Design review of a minibinder against an HTH-type transcriptional regulator

The starting design was an 89-residue helical minibinder, modelled against an HTH-type transcriptional regulator from the PVC group, whose sequence here may be a single domain of the protein. Every structure and outcome below was computed, and none was measured.

Target: MNGPQAAKWEMVEAGGRTAQSFGLNRLLGQIYMLLFLSREAMSLDQIAAQLGISKASASIASRQLESWGAVRRVWMKGDRKSYYAAETNLLRIVDGGLLPSLLKKLHSARIQIERSRRLLEEGDGDPDQKRFIRVRLDQAESYRSKIEALLENPIVRRIL

Starting design: SEEEELKERFIELFLELLENDDLPEEFAGYSEEETRDFFREMVDVMFIFFDDEDAEDLLEFLSKSPDGLRPFIRFFYIGLFFALLFFSQ

The predicted pose of the binder on its target:
């Protein structure tokens, strides 16, 4: 395997691990990275062959990525096969309402956490159970605020 | 802690990859401190979702791909966006 091909497969595996760590289908990350590192759009047959997966699996994952705006379908004159390429202008995803929608959900989560905390502290209950739940609510707010900070960082719009 | 050590290794790797990747325009106008803060924010979120073993494996994979920073950041954000949508339903 030559250097460019070896580097591609390392990134395809990293993409798969990343997707899996987020609780998503591993194939979503593998297909995205494969397409991003490919000079030309790839058919479902080519994607399936490169990843050693069924055409059905490649189709399902590619359509999922397309519905998210992460890949786009490419028309090839004289060819009826579906071809896909990674979307290079990810600002369409961000500006198309995804980022505002996520920030709104994070704001709602803060309100829900605050309400839950108020109910917890105002109610009677076993002190050890109240402490356990309080720690978990603190942890949830910590996660929420870290995600919010990352999504609000202005550098993100320049990279995507 | 072990987690904090892993986080710092990621930040240093990202800074090294940035020097080798073709991203100077994207970070133009931001200080080294602002750039490091961005990578720390990203790493803090990574460790919400990734365990130490997955993080170490990812660190190894990325270290072999000096041009891999841009595609990694892009997929990391795509994965994060859709995980948040999927699990927030």

The binder's fourth helix lay along a largely hydrophobic stretch of the target. Its F75 sat among target G15, T18, A19, G29, Y32 and M33, while Y77 and F81 reached a leucine-rich surface that included target L151 and L160. Several binder side chains, among them F49, F76, L80 and A83, surrounded target F22. The second helix ran beside target residues Y143 to I159, and the loop before it hydrogen-bonded through its backbone to target R158. On the third helix, binder D57 formed a salt bridge with target R17.

Each mutant was made from the best design so far, the incumbent, and compared with it. Mutations always refer to the binder.

Mutant 1. D57E with I78T ranked worse, and the starting design remained the incumbent. On the third helix, the longer glutamate only grazed target R17, where aspartate had made a salt bridge. On the fourth, threonine kept isoleucine's contact with target Y32 but lost target L90. Either the missing charge pair or a polar group on a hydrophobic surface could have been responsible.

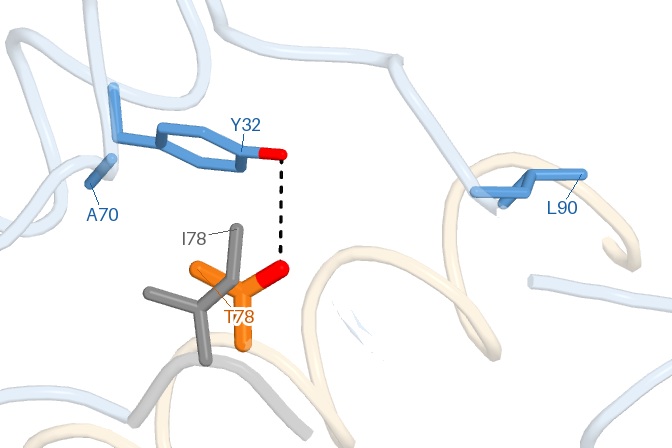
I78T beside target Y32, A70 and L90, with the old side chain in gray, the new one in orange and target residues in blue. Only one of the repeated predictions is pictured each time, with dashes for its possible hydrogen bonds; the text follows the consensus of the predictions, so the two can differ.

Mutant 2. F75H was predicted to bind worse and was dropped. Phenylalanine had occupied the pocket lined by target G15, T18, A19, G29, Y32 and M33, but the histidine mutant could not be placed reliably on the target. A smaller, more polar ring probably suited that mostly nonpolar pocket poorly, since its nitrogens need hydrogen-bond partners when buried.

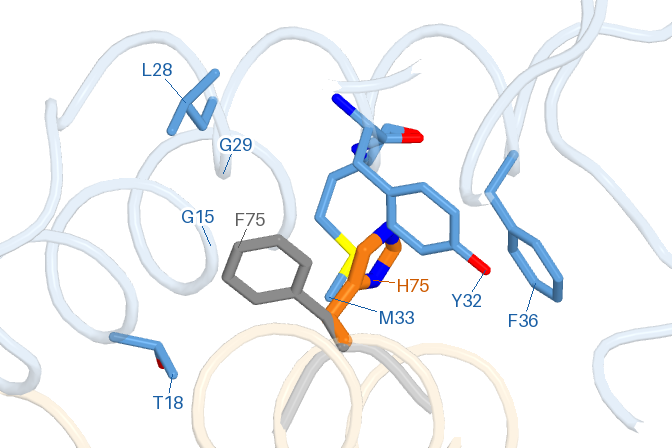
F75H laid onto the earlier design's pose, among target G15, T18, G29, Y32 and M33.

Mutant 3. F81I and F86T, both on the fourth helix, together ranked better and gave a new incumbent. F81 had touched target V94, L98, L102, L151 and L160, of which isoleucine kept only L102. Position 86 went from no consistent contact to brushing target W68. Elsewhere, binder R74 gained hydrogen bonds to the backbone of target T88 and L160, and binder F38 reached target V156. Removing bulk may have let the helix settle differently, though neither mutation was tested alone.

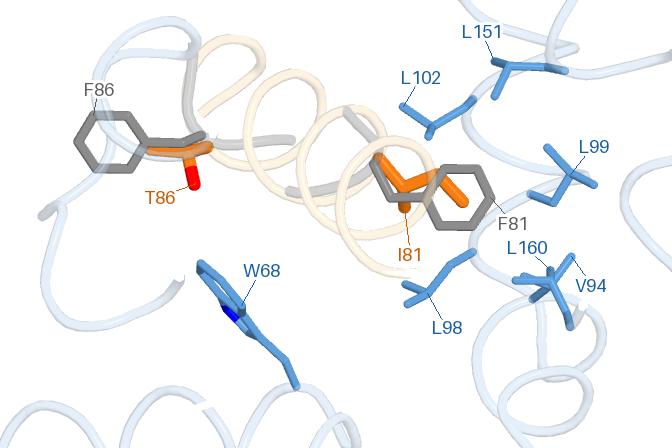
F81I and F86T with target W68, V94, L98, L102, L151 and L160.

Mutant 4. E25D with I78V ranked about level with the incumbent and was not kept. The loop residue E25 had made a backbone hydrogen bond to target R158, which aspartate scarcely reached. Valine at 78 held on to target L90 and gave up target I93. Both contacts seemed dispensable. Valine is nearly the shape of threonine, so the pairs tried hinted that staying nonpolar mattered more than size at 78.

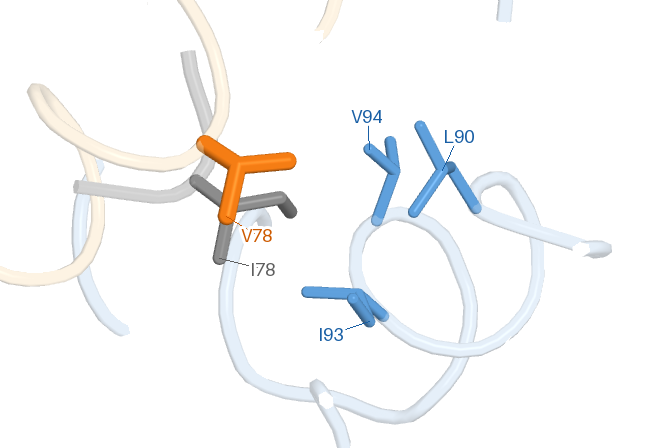
I78V next to target L90, I93 and V94.

Mutant 5. Predicted binding was essentially unchanged by E26T and L80I, so the incumbent stayed. Threonine in the loop preserved the backbone hydrogen bond to target R158 and the contacts with target R158 and I159. Isoleucine on the fourth helix rested against target F22, as leucine had. The negative charge at 26 was apparently unnecessary, which made sense for a hydrogen bond formed by the main chain.

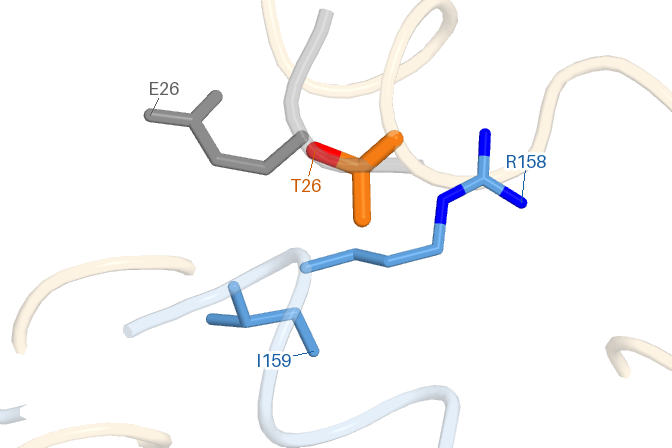
E26T alongside target R158 and I159.

Mutant 6. S65R ranked much the same as the incumbent and was set aside. Serine, in the loop after the third helix, had lightly touched target E10 and M11, and arginine formed a salt bridge with that glutamate. Meanwhile, binder P71 and R74 lost contact with target F36. Those losses may have offset the new pair, or it may have been worth little, as salt bridges competing with water often are.

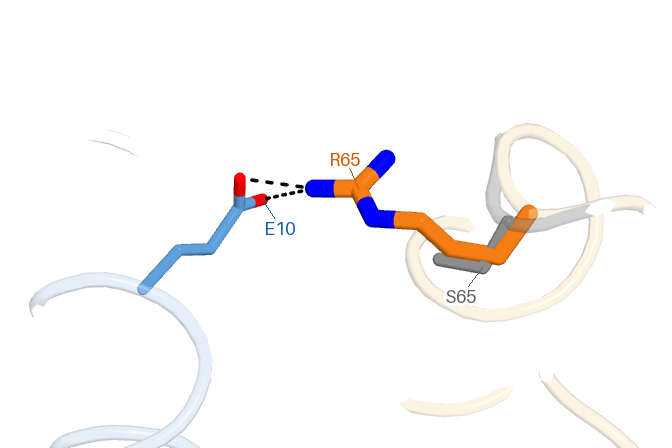
S65R near target E10, with the old binder laid onto the new pose.

Mutant 7. L85A was predicted to bind far better and became the incumbent. Leucine, late in the fourth helix, had pressed against target L98 and L102, whereas alanine touched target W68. Binder F49, F50 and D54 gained contacts with target I147, F22 and S21, respectively, but the same gains had appeared in mutants 4 to 6 without benefit. More plausibly, leucine had crowded the interface, and the small, helix-favoring alanine allowed a better fit.

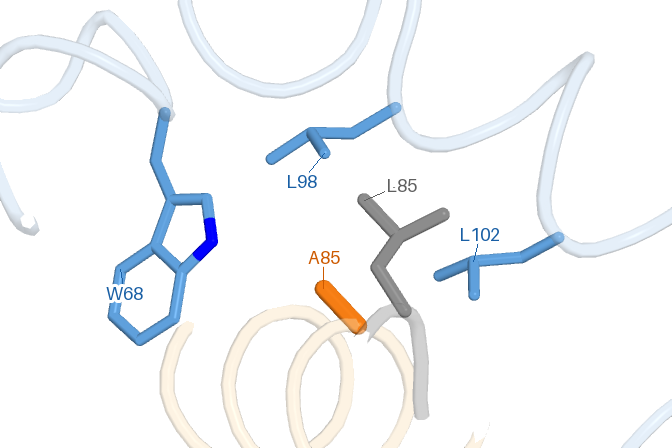
L85A with target W68, L98 and L102.

Mutant 8. The combination of I73Y and Y77I ranked worse and was discarded. Tyrosine at 73 touched target I159, just as isoleucine had. The change at 77 was larger: tyrosine had hydrogen-bonded to the backbone of target L151 and contacted target V94, L151, V156 and L160. Isoleucine kept the last two and added target L150, but had no hydroxyl for the hydrogen bond. That loss was a likely cause, although I73Y could have contributed.

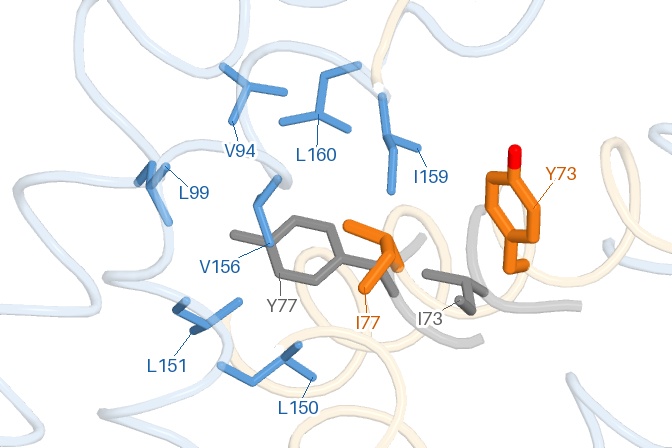
Y77I and I73Y with target V94, L150, L151, V156, I159 and L160.

Mutant 9. F49Y with I73E ranked far worse, leaving the incumbent in place. F49, on the second helix, had lain against target F22 and I147, and I73 against target I159. The mutant yielded no trustworthy arrangement, so its contacts were unknown. Both mutations brought polarity to hydrophobic partners, a hydroxyl in one case and a charge in the other, and either might have been costly to bury.

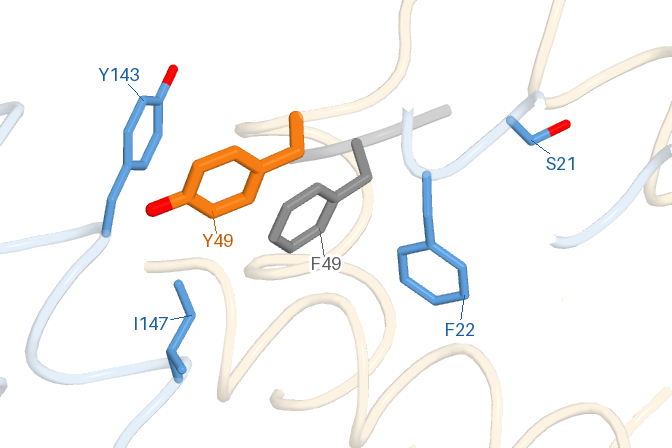
F49Y laid onto the earlier design's pose, near target S21, F22, Y143 and I147.

Mutant 10. A83V was predicted to bind far worse and was rejected. Valine touched the same target residues as alanine, F22 and L24, while binder F75 lost target F36 and binder Y77 lost target V94. The extra methyl groups may have nudged the fourth helix out of a close fit. Valine's branching next to the backbone also suits helices less well than alanine does.

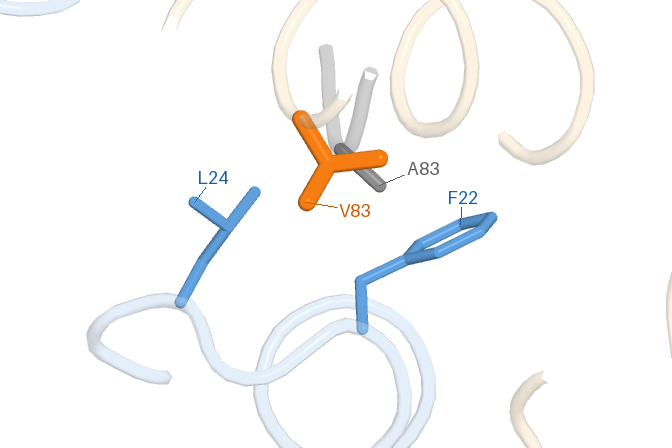
A83V against target F22 and L24.

Mutant 11. D44Q with F75W ranked better, and both mutations were carried forward. Glutamine on the second helix stayed against target K146, as aspartate had. In the incumbent, F75 had touched target Y32, M33 and F36. Tryptophan left F36, kept the other two and extended to target G15, T18, A19, L28, G29, L65 and W68, also hydrogen-bonding to the G15 backbone. Fuller occupation of the pocket by a large ring with a hydrogen-bond donor was the likelier explanation, but D44Q was not ruled out.

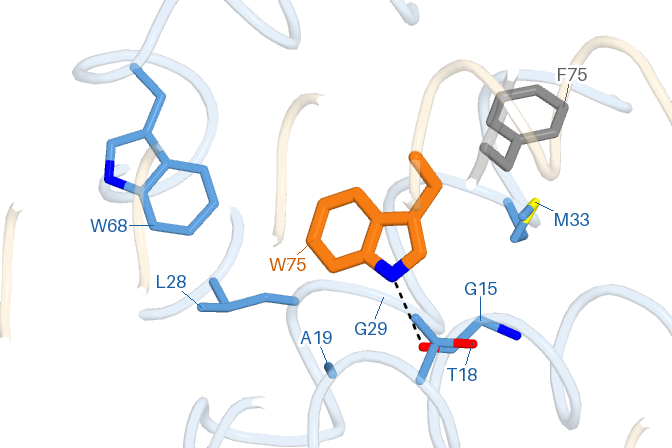
F75W among target G15, T18, A19, L28, G29, M33 and W68.

Mutant 12. L84I ranked below the incumbent and was not adopted. Leucine on the fourth helix had sat firmly against target L102, whereas isoleucine made only glancing contact with target L102, I147 and L151. Binder W75 also lost touch with target L65. Because the two side chains are isomers, shape was the probable issue, with isoleucine carrying its bulk closer to the backbone.

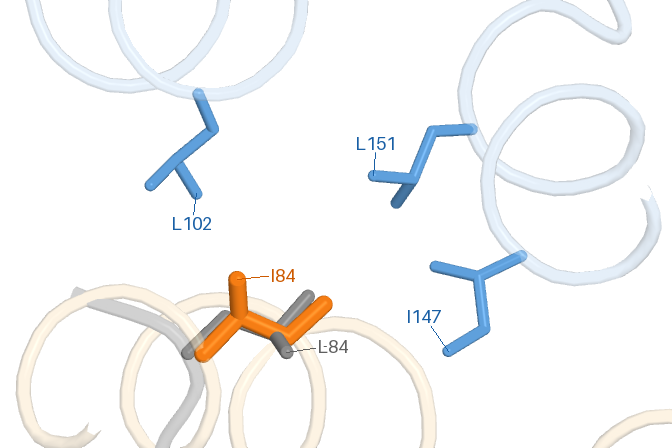
L84I with target L102, I147 and L151.

Mutant 13. F87Q made no appreciable difference to the ranking, and the incumbent stood. Near the end of the fourth helix, phenylalanine had rested on target G23, while glutamine hydrogen-bonded to the backbone of target F22. Other contacts held steady. This position appeared able to trade a ring contact for a polar one.

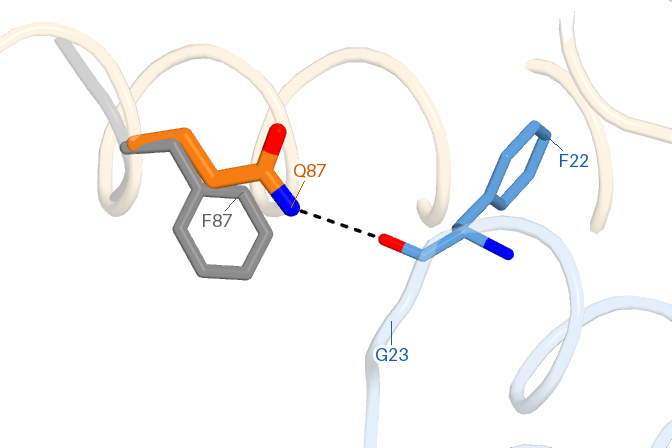
F87Q beside target F22 and G23.

Mutant 14. With Y30V and W75V, the design was predicted to bind worse, and neither was kept. In the loop, valine at 30 retained target I155 but lost tyrosine's contact with target R158. Valine at 75 reached only target T18, Y32 and M33, giving up the rest of the pocket and the hydrogen bond to target G15. An underfilled pocket agreed with the other results at 75, although Y30V may have shared the cost.

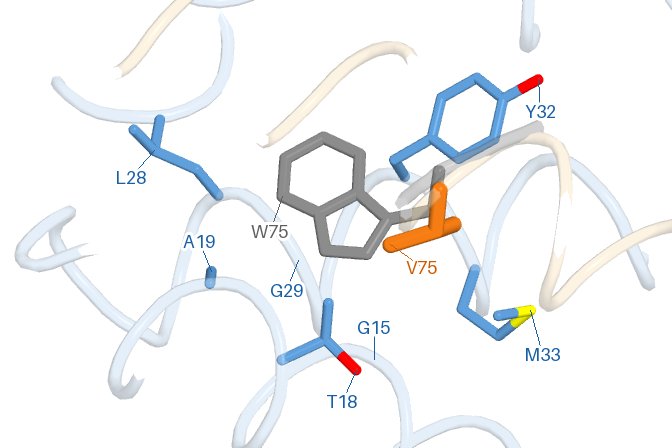
W75V among target G15, T18, A19, L28, G29, Y32 and M33.

Mutant 15. The loop mutations L23F and E26H ranked far worse and were dropped. Phenylalanine touched target I159, as leucine had. Histidine stayed against target R158 but lost both the backbone hydrogen bond to it and the contact with target I159. Binder D54 also lost its salt bridge with target R17. Since threonine had been tolerated at 26, a loop displaced by one or both rings seemed more likely than a need for glutamate.

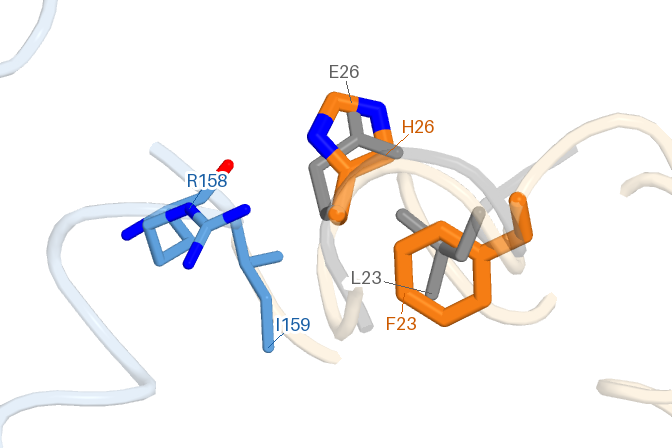
E26H and L23F with target R158 and I159.

Mutant 16. Y77W was predicted to bind far worse, so tyrosine was retained. Tryptophan kept the contacts with target L151, V156 and L160 and added target L150, but lost the hydrogen bond to the L151 backbone. Isoleucine had lost the same bond in mutant 8. Together, the results suggested that this site depended on tyrosine's shape and the placement of its hydroxyl, for which extra hydrophobic surface was no substitute.

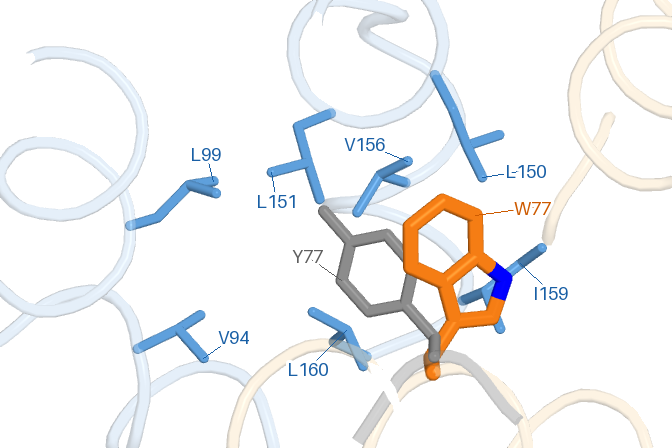
Y77W with target L150, L151, V156, I159 and L160.

Mutant 17. L62Y ranked far behind the incumbent and was discarded. Both leucine and tyrosine touched target M11 from the third helix, so the direct contacts did not explain the drop. Nearby, binder D57 and F61 lost close contact with target R17 and E13, respectively. The larger ring may have shifted the helix or disturbed the binder's own core.

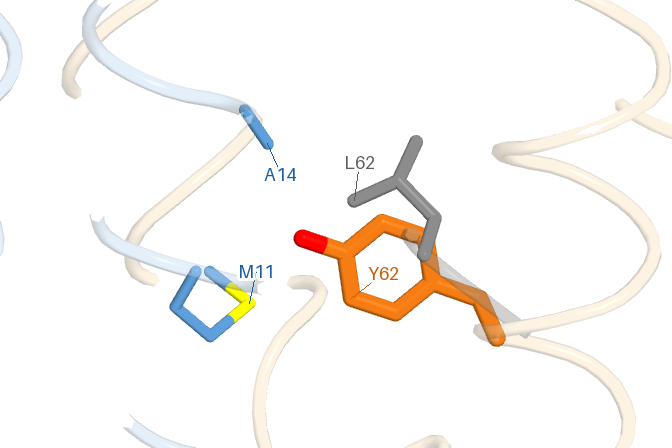
L62Y near target M11 and A14.

Mutant 18. E41D with F50L ranked far worse, and the incumbent was unchanged. E41, on the second helix, had touched target A149 and hydrogen-bonded to target N153, while F50, in the following loop, had lain against target T18 and S21. The modelled complex was too uncertain to assign new contacts. Aspartate may have been too short for the hydrogen bond, or leucine a poor replacement for the flat ring.

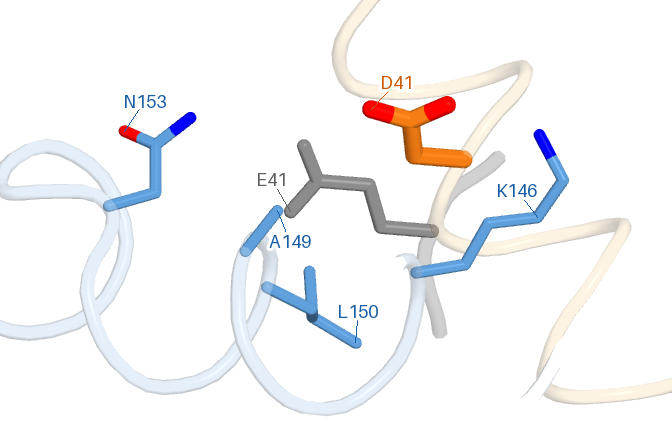
E41D with target K146, A149, L150 and N153.

The best design overall was mutant 11, which carried D44Q, F75W, F81I, L85A and F86T. It ranked far better than the starting design, and its interface was predicted with confidence.

Final design: SEEEELKERFIELFLELLENDDLPEEFAGYSEEETRDFFREMVQVMFIFFDDEDAEDLLEFLSKSPDGLRPFIRWFYIGLIFALATFSQ

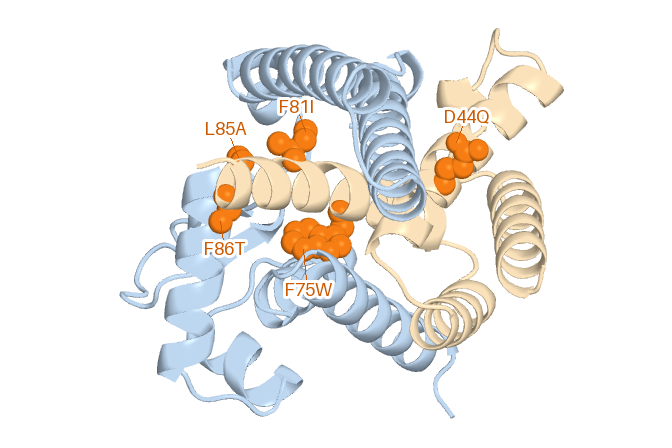
The final complex, with the target in pale blue, the binder in pale orange and side chains that differ from the start as orange spheres.

The predictions favored a hydrophobic fourth helix with side chains sized to each site. Position 75 did best with a large aromatic, tryptophan, filling the pocket between target G15 and M33. Position 77 preferred tyrosine, hydrogen-bonded to the backbone of target L151. Alanine was favored at 83, against target F22 and L24, and at 85, near target L98, while leucine suited 84 against target L102. Isoleucine at 81 and threonine at 86 were favored as a pair.

Around that helix, results from paired mutations supported keeping hydrophobic residues at binder 49, 73 and 78, phenylalanine at 50, and glutamate at 41 for target N153. They also supported preserving the loop's backbone hydrogen bond to target R158 and the aspartates facing target R17. Binder positions 25, 65, 80 and 87 tolerated the substitutions tried. The predictions argued against polar replacements on hydrophobic surfaces, smaller residues at 75, and added bulk at 62, 77, 83 or 85. A closer fit, sometimes from a smaller side chain, appeared to matter more than simply touching more of the target.